Biochemist: A methionine on a target helix lies amid the nanobody's binding loops. The target is a bacterial SnoaL-like domain-containing protein: MKKYLITLLIINFFSLGCENQKNITDDQVINIVREFFDAFDVNNKDRDKNLSKIVTDDFIICELGKFYKLDEFLDLVDPMLSSMISTSWNLTDHVVTIDNGIAHSFHNNSGVFTNVDENGVKTNTHMKWLESALVVNEQGSLKLKYYQSENISSKVDTIQ

The starting nanobody, numbered sequentially rather than by an antibody scheme, is: QVQLVESGGGSVQAGGSLRLSCAASGNTSGILGYGWFRQAPGKEREGVAALDLFTGLTYYADSVKGRFTVSLDNAKNTVYLQMNSLKPEDTALYYCAATKKFNPGRLGSPDFYDYWGQGTQVTVSA

This is the structural model for those sequences.
Amino acid sequence: MKKYLITLLIINFFSLGCENQKNITDDQVINIVREFFDAFDVNNKDRDKNLSKIVTDDFIICELGKFYKLDEFLDLVDPMLSSMISTSWNLTDHVVTIDNGIAHSFHNNSGVFTNVDENGVKTNTHMKWLESALVVNEQGSLKLKYYQSENISSKVDTIQ
Amino acid sequence: QVQLVESGGGSVQAGGSLRLSCAASGNTSGILGYGWFRQAPGKEREGVAALDLFTGLTYYADSVKGRFTVSLDNAKNTVYLQMNSLKPEDTALYYCAATKKFNPGRLGSPDFYDYWGQGTQVTVSA
């Protein structure tokens, strides 16, 4: 009697969870984009594990006038990240559109990166992008399928 | 490894223009910067113009500002140097260079670059 009652409650709980997954929210889409940048934080030691959970197997990012698979993009950014002691991204002004388990968003992104050179000189690089993301539901998980960035300004300051 | 091949050098009268090209081939993934350098006989190699791919920031030597323009066709892995209003003091062997390192503050420094072309001669007569 108690065993079957627990089973019935679990079934109802899963049914409610499945209906909630059908109702993708703007905040969930914004969060998956934030998680992508959190994975690239220079202090994150679990980047590849984190990325494997949040991008599709066929993920593409468009940056610098080229399309990159994830591994190609990591090869591009790894030399950059190796000289950075601090990374920061501030994503703002999100516009999200959701239809049938697919979402598109676009936003502004402001980044600040602190580098140190071989002589110990520190600089800040300030960058701004306009970005967009395609998010899909893959077997109950939201994942990035496509990401696009357009750099609109950059500057470098030496830290005194 | 990365191979860099310069072209477009030659002789021109003062006030003329030339466009240098540098084609990159081989393992070009991860290149983050391209630079143009020059060396006149008896002088040290100096930075002329450079571009950081990630930020789009550029470097120009003071002696070429407003006259030279660096640009990149990243799809073709080809960097260009448009040289206008050429002067006799621009006469040099011009080198293309590339780096996989990131530091926009070091774009003009020869020791920042890992890969070098053979050079193309530019001669500007009075």

Structural biologist: That is target Met80. All structures here are computed, and each binding change reflects how a structure prediction model rates the mutant's interface. Every mutant is built on the incumbent, the best design so far.

Biochemist: What does p.Leu57Ala do in CDR2?

Structural biologist: Leu57 rests against target Ser154, Lys155 and Val156. Predicted binding is reduced. Alanine only grazes Ser154, probably being too short to cover that strand.

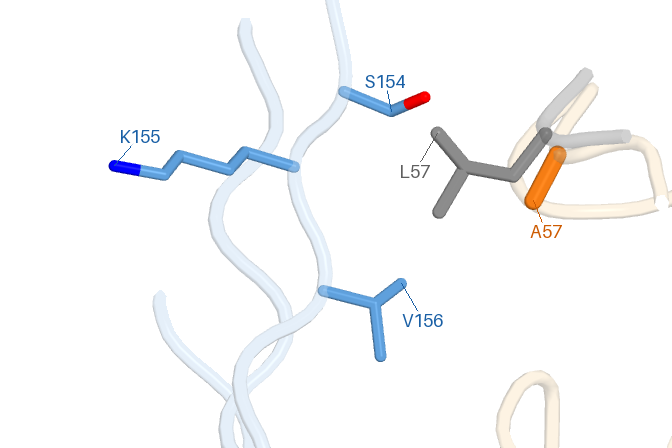
The p.Leu57Ala change beside Ser154, Lys155 and Val156, with the old side chain gray, the new one orange and target residues blue. The close-ups each come from a single predicted structure, whose polar contacts are dashed; the text follows the consensus of the predictions, so the two can differ.

Biochemist: And p.Lys100Pro with p.Pro104Arg, in CDR3?

Structural biologist: Lys100 brushes target Pro79, while Pro104 meets target Val156. The predicted loss is large, and the mutant cannot be placed reliably. Moving a proline may reshape the loop, but either change could be responsible.

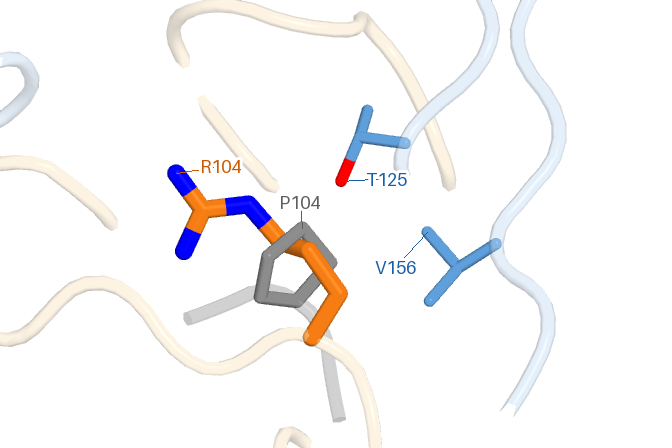
The p.Pro104Arg change near target Thr125 and Val156.

Biochemist: What about p.Ser29Arg in CDR1?

Structural biologist: Ser29 has no consistent partner. Predicted binding is essentially unchanged, so the starting design stays. Arginine forms a salt bridge with target Glu72, but binder Leu57 loses target Lys155, perhaps offsetting it.

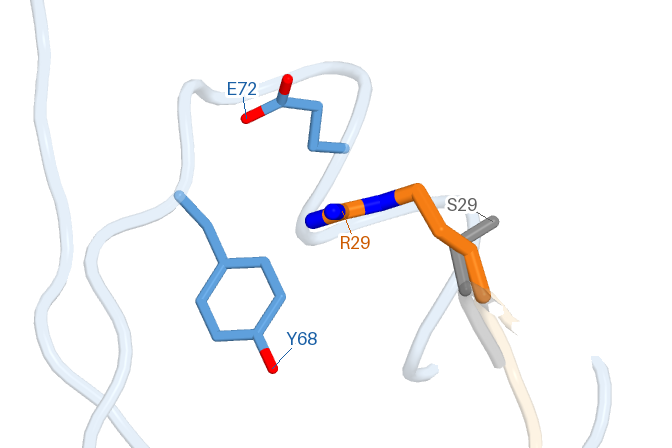
The p.Ser29Arg change near target Tyr68 and Glu72.

Biochemist: How does p.Gly30Leu with p.Phe102Trp fare?

Structural biologist: Gly30 skims target Asp75 and Leu76; Phe102 sits against target Met80, Met84 and Asn115. Predicted binding is improved, making this the incumbent. Leu30 merely brushes Asp75. Trp102 keeps the old partners, adds target Phe113 and Thr125, and hydrogen-bonds through its backbone to Ser83 and Asn115. The larger ring plausibly fills this mostly hydrophobic patch better, though neither change is isolated.

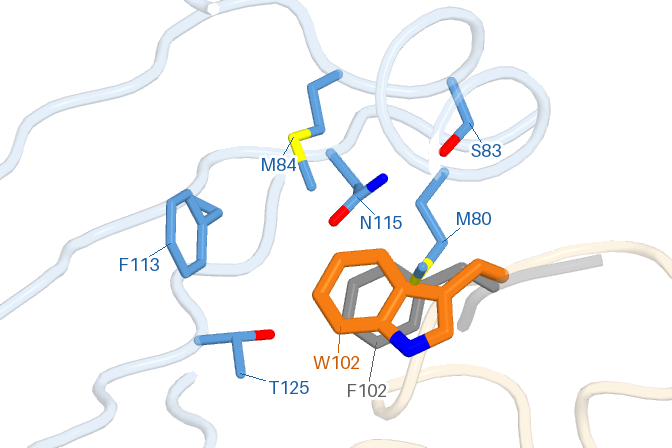
The p.Phe102Trp change among target Met80, Ser83, Met84, Phe113, Asn115 and Thr125.

Biochemist: Then p.Leu57Phe with p.Lys100Ile?

Structural biologist: Leu57 spans target Ser154 to Val156, and Lys100 grazes target Pro79. The pair gives a predicted loss. Ile100 also grazes Pro79, while Phe57 retains only Val156. A flat ring may fit the strand poorly, although Ile100 could contribute.

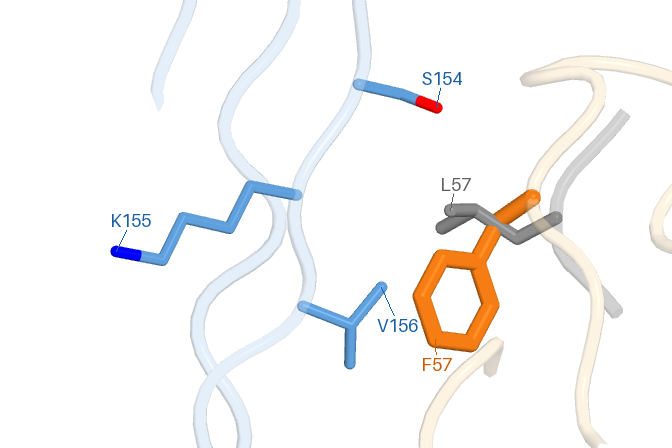
The p.Leu57Phe change beside target Ser154, Lys155 and Val156.

Biochemist: What of p.Leu32Ala with p.Leu57Ile?

Structural biologist: In CDR1, Leu32 lightly touches target Leu76, Pro79 and Met80; Leu57 lies along its usual strand. Here predicted binding is reduced. Ile57 keeps leucine's partners, but Ala32 loses touch, and binder Phe54 trades target Glu63 and Met127 for Leu76. That suggests the shortening at 32 matters, without clearing the isoleucine.

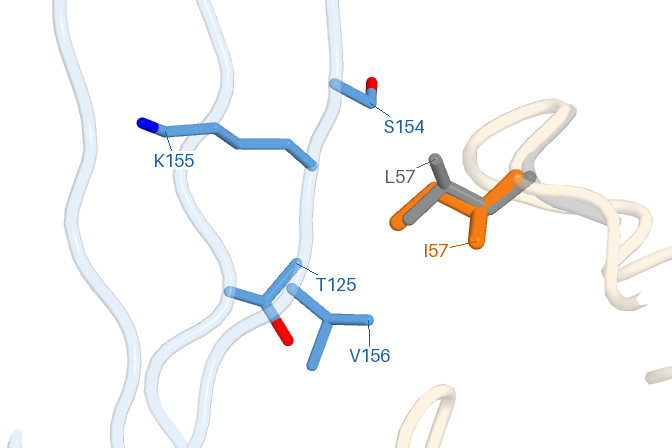
The p.Leu57Ile change near target Thr125, Ser154, Lys155 and Val156.

Biochemist: And p.Thr55Leu, in CDR2?

Structural biologist: Thr55 contacts target Met127, and its backbone hydrogen-bonds to target Ser154. Predicted binding is sharply reduced. Leucine keeps Met127 but loses the bond, while binder Phe54, Leu57 and Trp102 each shed contact. Extra bulk may push the loop off the strand.

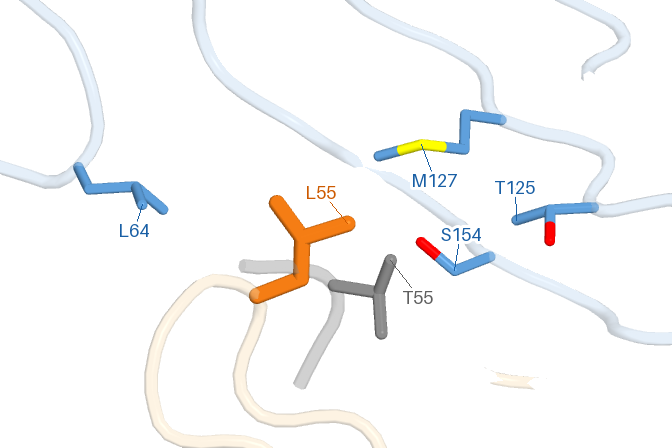
The p.Thr55Leu change near target Leu64, Thr125, Met127 and Ser154.

Biochemist: What happens with p.Leu32Tyr and p.Thr55Tyr?

Structural biologist: Leu32 skims the target's Met80 helix, and Thr55 holds Met127 and Ser154. Together the changes bring a large predicted loss. Tyr32 hydrogen-bonds to the target's Leu76 backbone and meets Pro79 and Met80; Tyr55 bonds to Glu63 and reaches Leu64, Met127, Trp129 and Asn151. Yet the Ser154 bond disappears again, as does binder Trp102's bond to Asn115. New contacts apparently cannot replace the original fit, though either tyrosine could be at fault.

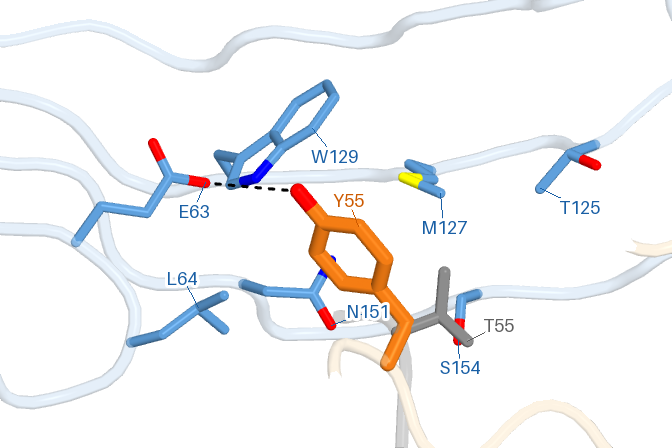
The p.Thr55Tyr change among target Glu63, Leu64, Met127, Trp129, Asn151 and Ser154.

Biochemist: How about p.Asn103Gln in CDR3?

Structural biologist: Asn103 lies against target Asn115 and hydrogen-bonds to Thr123. Predicted binding is greatly reduced, with no trustworthy pose. One extra methylene may put the amide out of register.

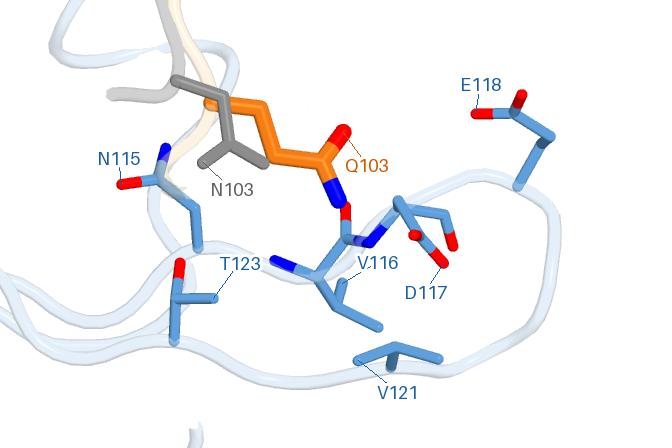
The p.Asn103Gln change laid onto the earlier design's pose, near target Asn115, Asp117 and Thr123.

Biochemist: And p.Asn103Asp with p.Gly105Pro?

Structural biologist: Asn103 has those same partners, and Gly105 brushes target Thr123 and Val156. A large predicted loss follows, and the pose shifts. Pro105 keeps glycine's light contacts, but Asp103 only grazes target Asp117. Binder Trp102 loses its Asn115 bond, and Pro104 loses Val156. Aspartate lacks the amide's hydrogen-bond donor and faces a like charge, while proline restricts the backbone; either could explain it.

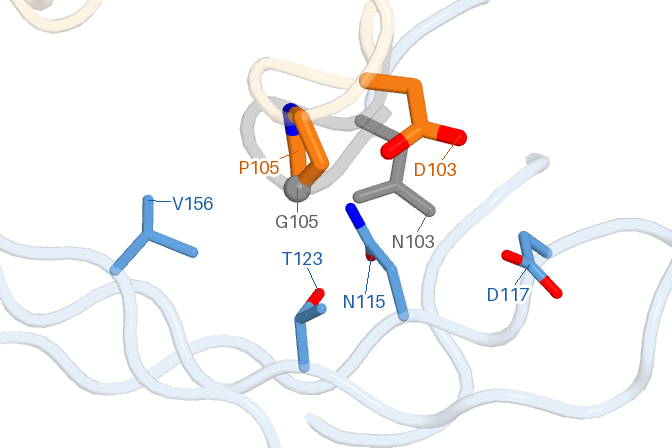
The p.Asn103Asp and p.Gly105Pro changes near target Asn115, Asp117, Thr123 and Val156.

Biochemist: What about p.Leu57Tyr with p.Trp102Gln?

Structural biologist: Leu57 covers target Ser154 to Val156, and Trp102 occupies the patch around Met80, Met84 and Phe113. Predicted binding is heavily reduced, leaving the docking uncertain. Glutamine probably cannot replace that broad ring, and tyrosine may fit the strand badly too.

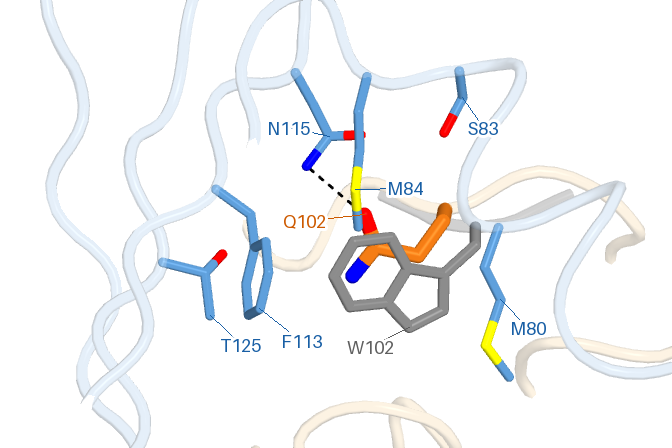
The p.Trp102Gln change among target Met80, Met84, Phe113 and Asn115.

Biochemist: Then p.Phe54Tyr with p.Arg106His?

Structural biologist: In CDR2, Phe54 touches target Glu63, Leu64, Met80 and Met127. In CDR3, Arg106 contacts target Asp117 and forms a salt bridge with Glu118. The predicted loss is severe, and no dependable pose emerges. The hydroxyl may be unwelcome among methionines, or the shorter, mostly neutral histidine may forfeit the bridge.

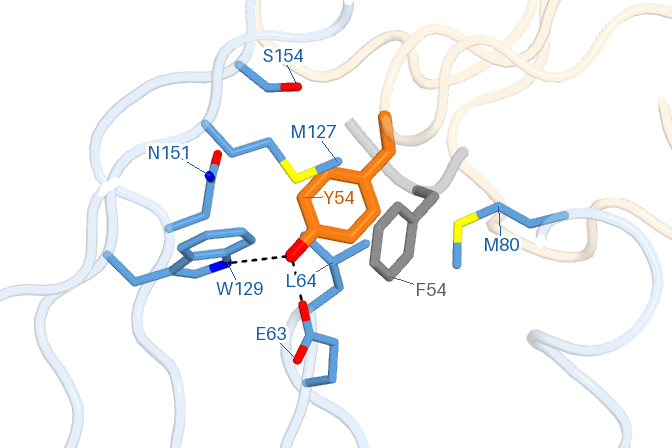
The p.Phe54Tyr change near target Glu63, Leu64, Met80 and Met127.

Biochemist: And p.Phe54Asn with p.Pro104Glu?

Structural biologist: Phe54 lies against both target methionines, Met80 and Met127, and Pro104 against Val156. Predicted binding is much reduced, with no settled placement. Both changes put polar groups against nonpolar partners, a plausible cost that cannot be divided between them.

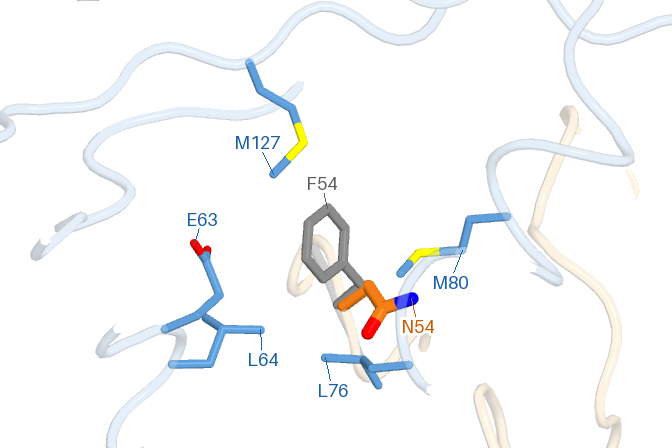
The p.Phe54Asn change laid onto the earlier design's pose, near target Leu64, Leu76, Met80 and Met127.

Biochemist: What does p.Ser29Arg do alongside Leu30 and Trp102?

Structural biologist: Ser29 still lacks a regular partner. This time there is a predicted gain, and the mutant becomes the incumbent. Arg29 bridges to target Glu72, hydrogen-bonds to Phe67's backbone, and bonds through its own backbone to Tyr68. Binder Leu30 and Leu32 settle against target Leu76. The earlier changes may position CDR1 so that arginine offers more than the salt bridge.

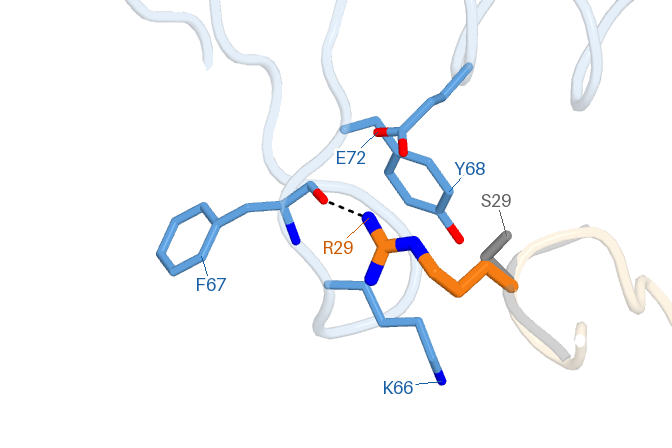
The p.Ser29Arg change near target Lys66, Phe67, Tyr68 and Glu72, with the old binder laid onto the new pose.

Biochemist: And p.Thr58Ser in CDR2?

Structural biologist: Thr58 makes no lasting target contact. Predicted binding is improved, so this mutant takes over. Serine makes none either, leaving no direct explanation. Elsewhere, binder Phe54 gains target Phe113, Asn103 bonds to Val116's backbone and Pro104 gains Asn115, while Leu57 loses Val156. The loops may settle differently.

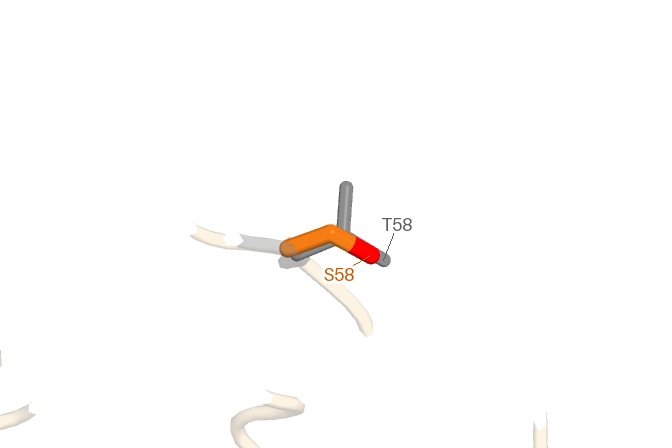
The p.Thr58Ser change, with no target residue close enough to be drawn.

Biochemist: Which design is best overall?

Structural biologist: The one carrying p.Ser29Arg, p.Gly30Leu, p.Thr58Ser and p.Phe102Trp. Its interface is confidently modelled, and predicted binding is greatly improved over the start: QVQLVESGGGSVQAGGSLRLSCAASGNTRLILGYGWFRQAPGKEREGVAALDLFTGLSYYADSVKGRFTVSLDNAKNTVYLQMNSLKPEDTALYYCAATKKWNPGRLGSPDFYDYWGQGTQVTVSA

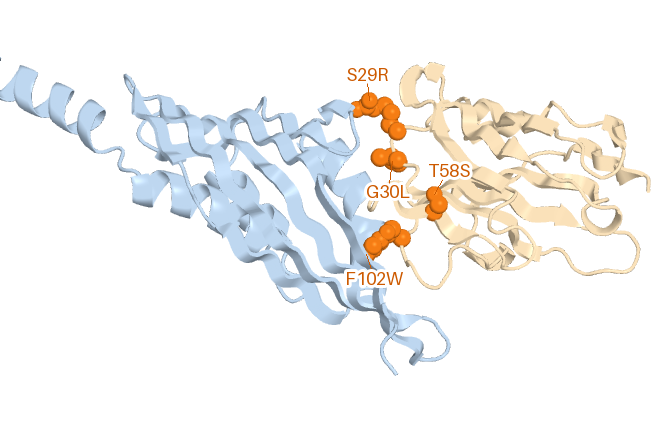
The whole final complex, target pale blue and binder pale orange, with side chains that differ from the start as orange spheres.

Biochemist: What does this target want from a binder?

Structural biologist: The predictions favor a hydrophobic center: binder Trp102 and Phe54 around target Met80 and Phe113, with Leu30 and Leu32 against Leu76. At the acidic edges they favor arginines, binder Arg29 for Glu72 and Arg106 for Glu118. They also favor compact Thr55 and Leu57 along the Ser154 strand, Asn103 and Pro104 in CDR3, and, indirectly, Ser58.

They disfavor bulk at binder position 55, shortening at 57 and even a modest extension at 103. On the weaker evidence of paired changes, they also disfavor rings at 57, polar replacements at 54, 102 or 104, and new prolines in CDR3.